The target was a DUF4031 domain-containing protein from Pseudomonadota: MSVYVDSANIPFRNTLMCHMVADSEEELHAMATSLGMERRWHQKPGTHHSHYDIPIAKKAAALRLGAIEVSRRQLALFLRQRRKALSLDAS

The starting design was a 77-residue minibinder: QSEDEELIEIFRSLSRLVKSEEDLYEIFKKDPDVRRKVSRTMDNVPKLSPEVREASMDFFRKNSMAIQEILLELEEQ

Here is the predicted structure of the unmutated complex.
């Protein structure tokens, strides 16, 4: 249980996007592939901000595939924990 | 109307000044009014006027995850 989509409404061209993150990049890429996203759209690889921007129209498909919807605050807490985990691995 | 003009100037200024997450943190820490207005705008993107949406969209696209983290940290202080 490891892929999350947030509640953001980020404007991009004629659509709105939200963020998709995961506990591992392997899980992130697997979900992205299932949603028809291309690997080159992966943002900030290897960092605690590693994510995809997905159209809000794809959120329902992500949820059906097992992603968990999170609030803005829940995303911020996830990012904090990921930053700490990456910092510990580097030491 | 005049609130929209203020928001447009805020986002144009942020786009020029913010080069890193540290810049964003320092601006939000020093200016609670700007912090509050950015947070409210981010919560209301679908309802923004076309002019405010246009002025803010690149800033939000580049910084939305960092904004969320910084807002959480500053609320805890």
């Amino acid at each position: 249980m490891s892929v999350y989509v947030d509640s953001a409404n980020i404007p991009f061209r004629n659509t709105l996007m939200c963020h998709m993150v995961a506990d591992s990049e392997e899980e992130l890429h697997a979900m992205a592939t299932s949603l028809g996203m291309e690997r080159r759209w992966h943002q900030k690889p290897g960092t605690h901000h590693s994510h995809y921007d997905i159209p809000i129209a794809k959120k329902a498909a992500a949820l059906r595939l097992g992603a968990i919807e999170v609030s803005r605050r829940q995303l911020a807490l996830f990012l904090r924990q990921r930053r700490k985990a990456l910092s510990l691995d580097a030491s | 109307q005049s609130e929209d003009e203020e928001l447009i100037e805020i986002f144009r200024s942020l786009s020029r000044l913010v080069k890193s997450e540290e810049d964003l943190y320092e601006i939000f820490k020093k200016d609670p009014d700007v912090r509050r207005k950015v947070s409210r705008t981010m919560d209301n993107v679908p309802k923004l006027s076309p002019e405010v949406r246009e002025a803010s969209m690149d800033f939000f696209r580049k910084n939305s995850m960092a904004i969320q983290e910084i807002l959480l940290e500053l609320e805890e202080q």

The site combined a cluster of target histidines (H19, H48, H49, H51), the segment from N9 to F12, and an arginine-rich helix running from R72 to R83. The binder laid its fourth helix across all of these, while its third helix reached target N9, P11 and R72. All structures and binding effects described here were computed, and would need experiments to confirm them. Each mutant was compared with its parent, the best design up to that point.

There was reason to expect that M65Y, in helix 4, would make binding much weaker. The methionine had rested against target H19, H49, H51, L75 and L79. Tyrosine kept the histidines and reached K44 but left the leucines, suggesting that the ring was too bulky to settle into this pocket.

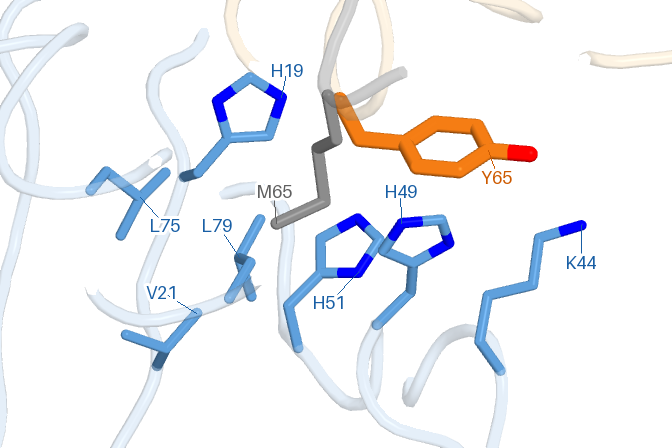
M65Y, with the old side chain in gray, the new one in orange and target residues, including H19, K44, H49, H51, L75 and L79, in blue. The close-ups each come from a single predicted structure, whose polar contacts are dashed; some don't hold up in repeat predictions, and the text doesn't count them.

With M65I, the binder was predicted to outperform its parent. Isoleucine retained target H19, H49, H51 and L79, though not L75. Further along the helix, binder R53 gained hydrogen bonds to the target backbone at R13 and T15, and binder M57 met target F12. The compact, branched side chain may have let the helix seat better. This mutant became the parent.

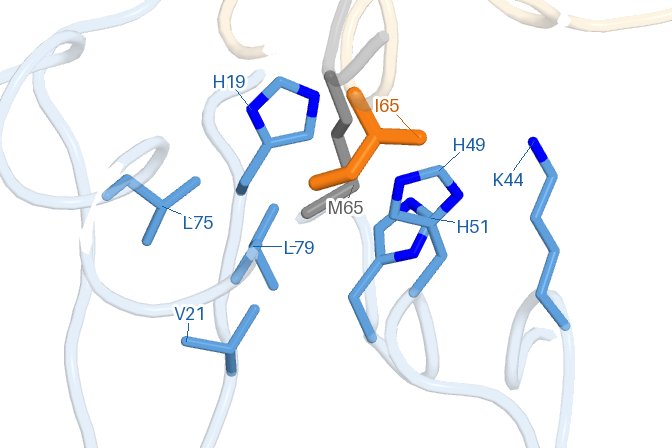
M65I among target H19, H49, H51, L75 and L79.

E69Q was computed to be strongly unfavorable for binding. The helix 4 glutamate had hydrogen-bonded to target H48 and H49 and lain against A76 and L79; glutamine kept only A76. Since the side chains are nearly the same size, the loss pointed to the carboxylate, a good partner for histidines in basic surroundings.

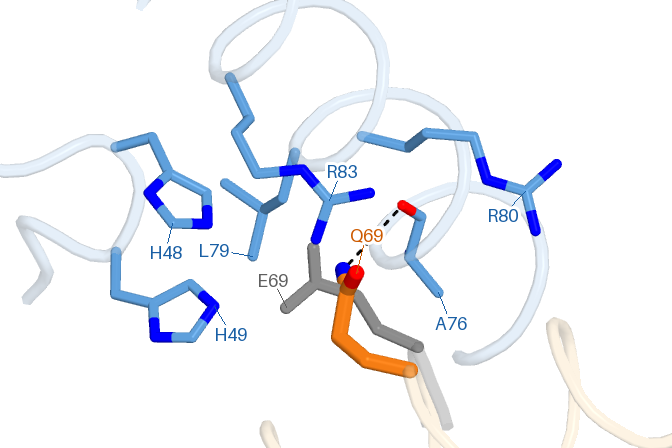
E69Q beside target H48, H49, A76 and L79.

E69F was expected to weaken binding greatly. The ring made broad contact with target H48, H49, L79, R80 and R83, but could not reproduce the glutamate's hydrogen bonds. Covering this surface was apparently no substitute for matching its polarity.

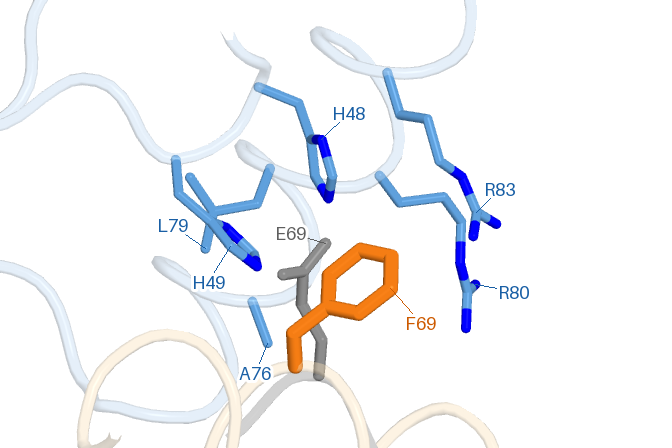
E69F with target H48, H49, L79, R80 and R83.

The E21N/M57W/S64N mutant fell far short of the parent in predicted binding. Position 21, in helix 2, stayed at the fringe of target H49, and tryptophan kept the methionine's contacts with target P11 and F12. Asparagine at 64 touched target I10 and H19 but lacked the serine's hydrogen bond to H19. Binder R53 also let go of target P11, R13 and T15. This mutant alone could not apportion the blame.

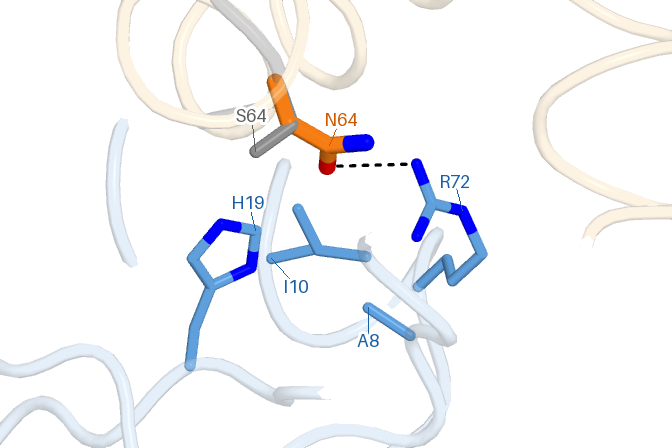
S64N near target A8, I10, H19 and R72.

I65A was strongly unfavorable for modelled binding. Alanine reached only target H19, abandoning H49, H51 and L79, and binder E69 slipped off target A76. A methyl group probably left the pocket underfilled, the converse of the problem with tyrosine.

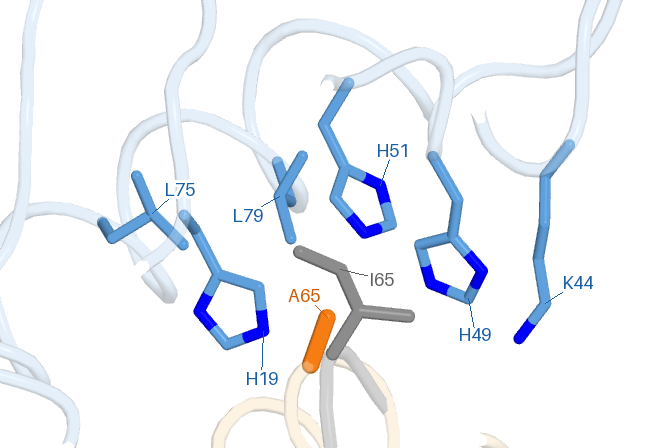
I65A facing target H19, H49, H51 and L79.

There was reason to expect that M57W alone would make binding weaker. Tryptophan again lay against target P11 and F12, and binder R53 again lost P11 and its hydrogen bonds to the target backbone. The indole was thus enough to dislodge the arginine a helical turn away, perhaps by crowding. The penalty was smaller than the triple mutant's, implying that E21N, S64N or both had added to it there.

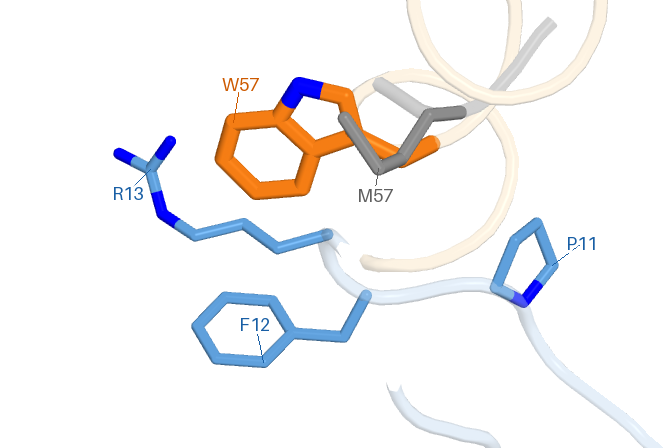
M57W next to target P11, F12 and R13.

Carrying E69W, the binder was predicted to underperform the parent by a wide margin. Tryptophan touched only target R83, giving up the hydrogen bonds to H48 and H49 and the packing against A76 and L79. As with glutamine and phenylalanine, the missing carboxylate was the simplest explanation.

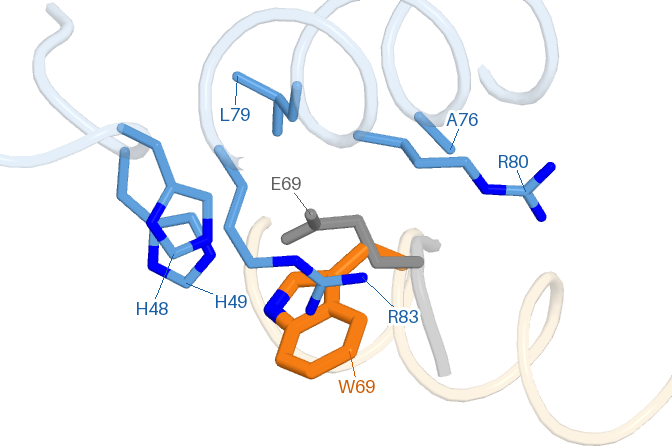
E69W with target H48, H49, A76, L79 and R83.

Q68K was computed to be unfavorable for binding. The helix 4 glutamine had simply leaned on target R72. Lysine kept that contact and added a salt bridge to target D6, a hydrogen bond to H19 and packing against L75. Meanwhile binder R53 lost its bond to target R13, and binder E69 lost target A76. The contacts did not readily explain the result, though partly burying a charge near R72 may have been costly.

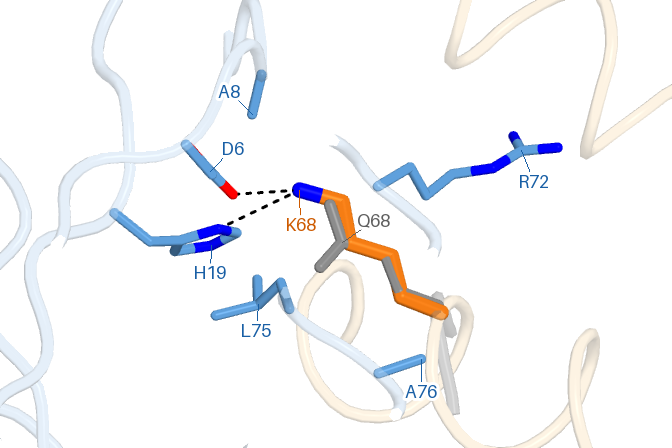
Q68K among target D6, H19, R72 and L75.

R53K/K62A/L72Y was expected to make binding far weaker. Lysine at 53 made no lasting contact where arginine had held target P11, R13 and T15. Position 62 gained a backbone hydrogen bond to target K44, and tyrosine at 72 covered target R73, A76, L77 and R80 as leucine had, although binder E75 lost its salt bridge to target R73. Losing the guanidinium was a plausible cause, but it was not isolated.

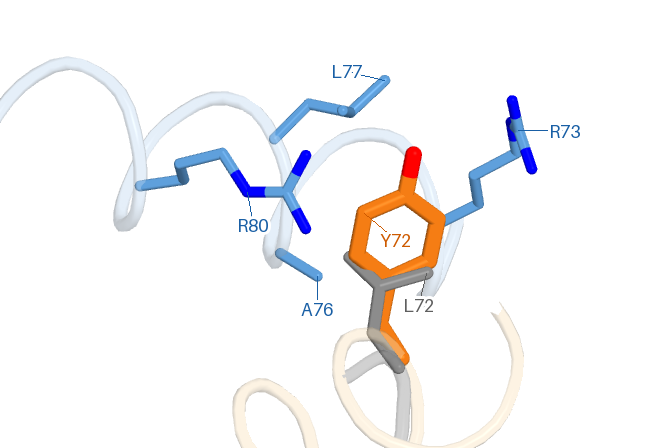
L72Y against target R73, A76, L77 and R80.

With D43A, in helix 3, the binder was predicted to perform much like the parent. The aspartate's salt bridge to target R72 vanished with nothing in its place. Such ion pairs often gain little over contact with water, which may have been the case here. The parent was retained.

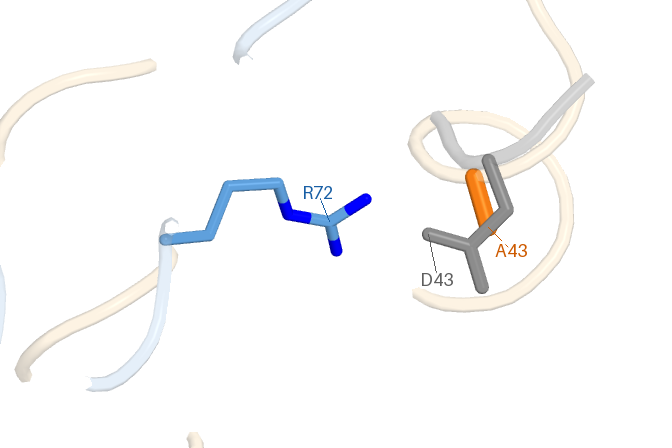
D43A near target R72.

I65V/A66S/Q68S was unfavorable for predicted binding. Valine kept the isoleucine's partners, serine at 66 only grazed target K44 and H49, and serine at 68 hydrogen-bonded to target R72. However, the contacts that had arrived with M65I, from binder R53 to the target backbone and from binder M57 to target F12, disappeared. The helix may have shifted, though no single substitution could be held responsible.

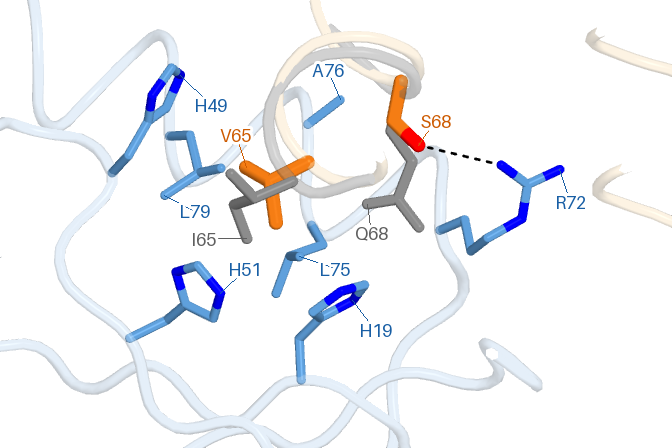
I65V/Q68S with target H19, H49, H51, R72 and L79.

There was reason to expect that F60R would weaken binding severely. The helix 4 phenylalanine had rested on target P11, whereas arginine found no stable partner. Helix 3 loosened too, with binder M42 leaving target R72, and binder V45 and P46 leaving target N9. The ring probably both covered the proline and helped position the neighboring helix.

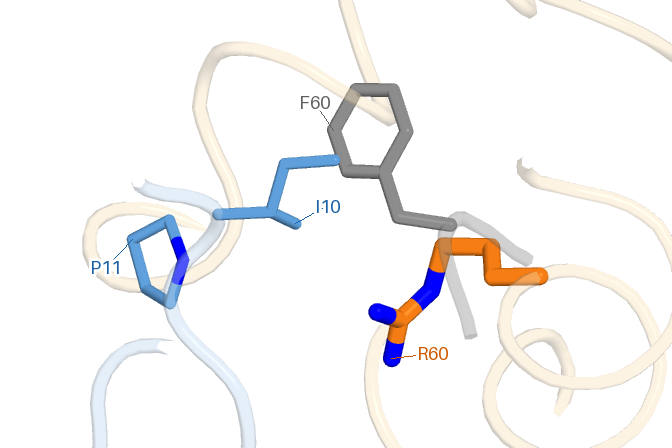
F60R beside target I10 and P11.

The Q68I mutant outperformed the parent in computed binding. Isoleucine extended the glutamine's contact with target R72 to L75 and A76, a nonpolar patch that seemed to suit an aliphatic side chain. Hydrogen bonds also formed from binder E21 to target H49 and from binder S39 to target R72, but these had appeared with Q68K as well, making the packing the likelier cause. Q68I joined M65I in the parent.

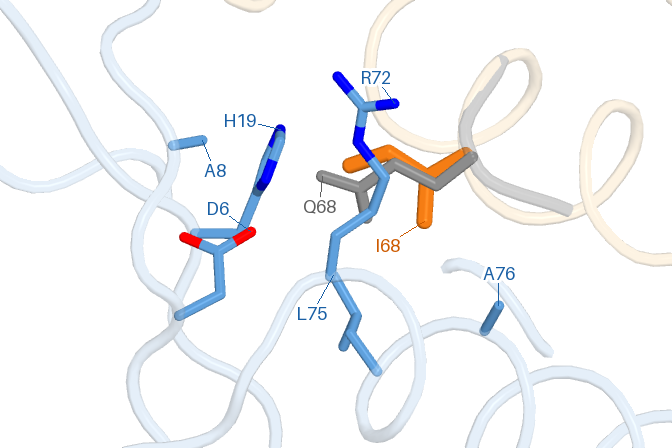
Q68I against target R72, L75 and A76.

V45G/P46E/K62V was predicted to be favorable for binding. At the end of helix 3, valine had touched target N9 and P11, and proline had touched N9. Now binder G45 and M42 made main-chain hydrogen bonds with the backbone of target N9, and M42 met target I10, while binder E46 hardly engaged. Valine at 62 preserved a backbone bond to target K44. Some helix 4 packing on target I10, P11 and F12 was lost. Glycine may have allowed the backbones to approach, but the substitutions were tested only together, and all were carried forward.

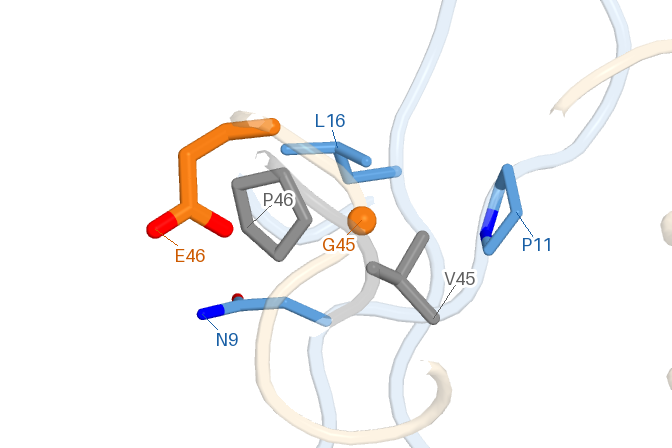
V45G/P46E near target N9, P11 and L16.

E73D was expected to make binding neither stronger nor weaker. Glutamate had formed salt bridges with target R80 and R83, and the shorter aspartate reached only R80. The link to R83 thus seemed dispensable while an acid remained here. The parent stayed unchanged.

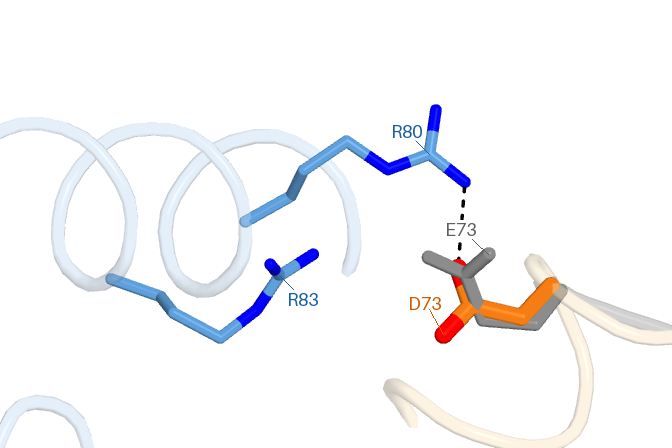
E73D with target R80 and R83.

With S39T, the binder was predicted to perform about as well as the parent. The helix 3 serine had hydrogen-bonded to target R72 through both side chain and backbone, whereas threonine merely brushed it. As with D43A, a polar link to this arginine appeared to matter little. Serine was kept.

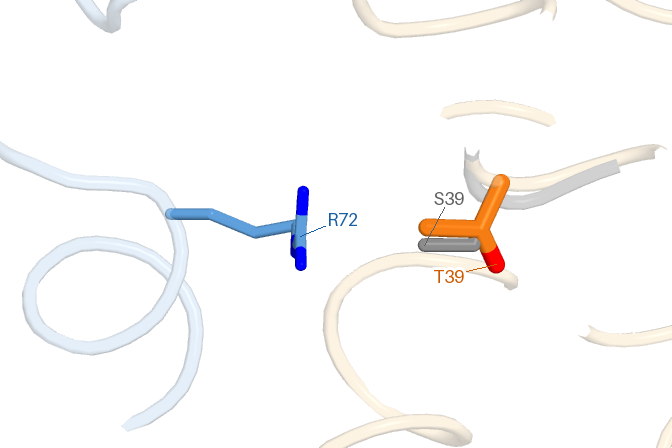
S39T beside target R72.

L71E was roughly neutral for modelled binding. Leucine had scarcely reached target R72, and glutamate formed a salt bridge with it. The attraction perhaps only repaid the cost of shedding water, and the substitution was not adopted.

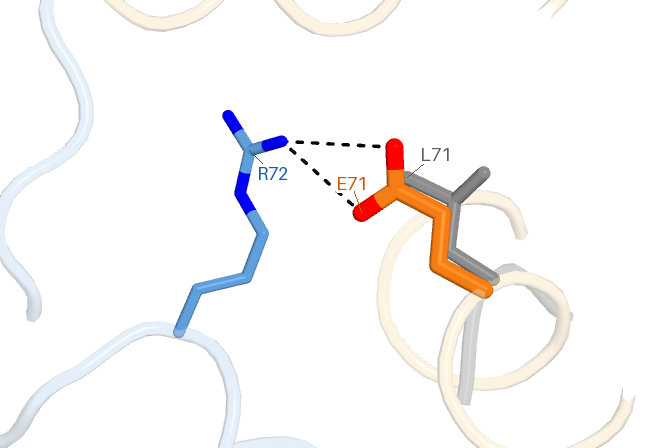
L71E near target R72.

The best design overall was V45G/P46E/K62V/M65I/Q68I, predicted to bind far better than the starting design and with a confidently modelled interface: QSEDEELIEIFRSLSRLVKSEEDLYEIFKKDPDVRRKVSRTMDNGEKLSPEVREASMDFFRVNSIAIIEILLELEEQ

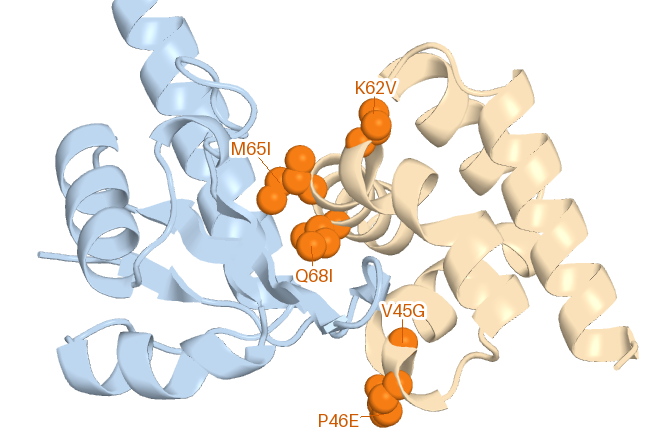
The final complex, with the target in pale blue, the binder in pale orange and the side chains that differ from the start as orange spheres.

Taken together, the predictions favored an interface carried by binder helix 4. They preferred isoleucine at 65 in the pocket formed by the target's histidines and L79, isoleucine at 68 against target R72, L75 and A76, and glutamate at 69 for target H48 and H49. Around target P11, they favored keeping binder F60 as a nonpolar cover, methionine over tryptophan at 57, and probably arginine at 53 for its bonds to the target backbone. Serine at 64, leucine at 72 and glycine at 45, with its backbone pairing to target N9, had support only from combined substitutions. The changes to avoid were tyrosine or alanine at 65, loss of the carboxylate at 69, a positive charge at 60 or 68, and extra bulk at 57. Adding or removing peripheral polar links to the target's arginines, from binder positions 39, 43, 71 and 73, made little predicted difference.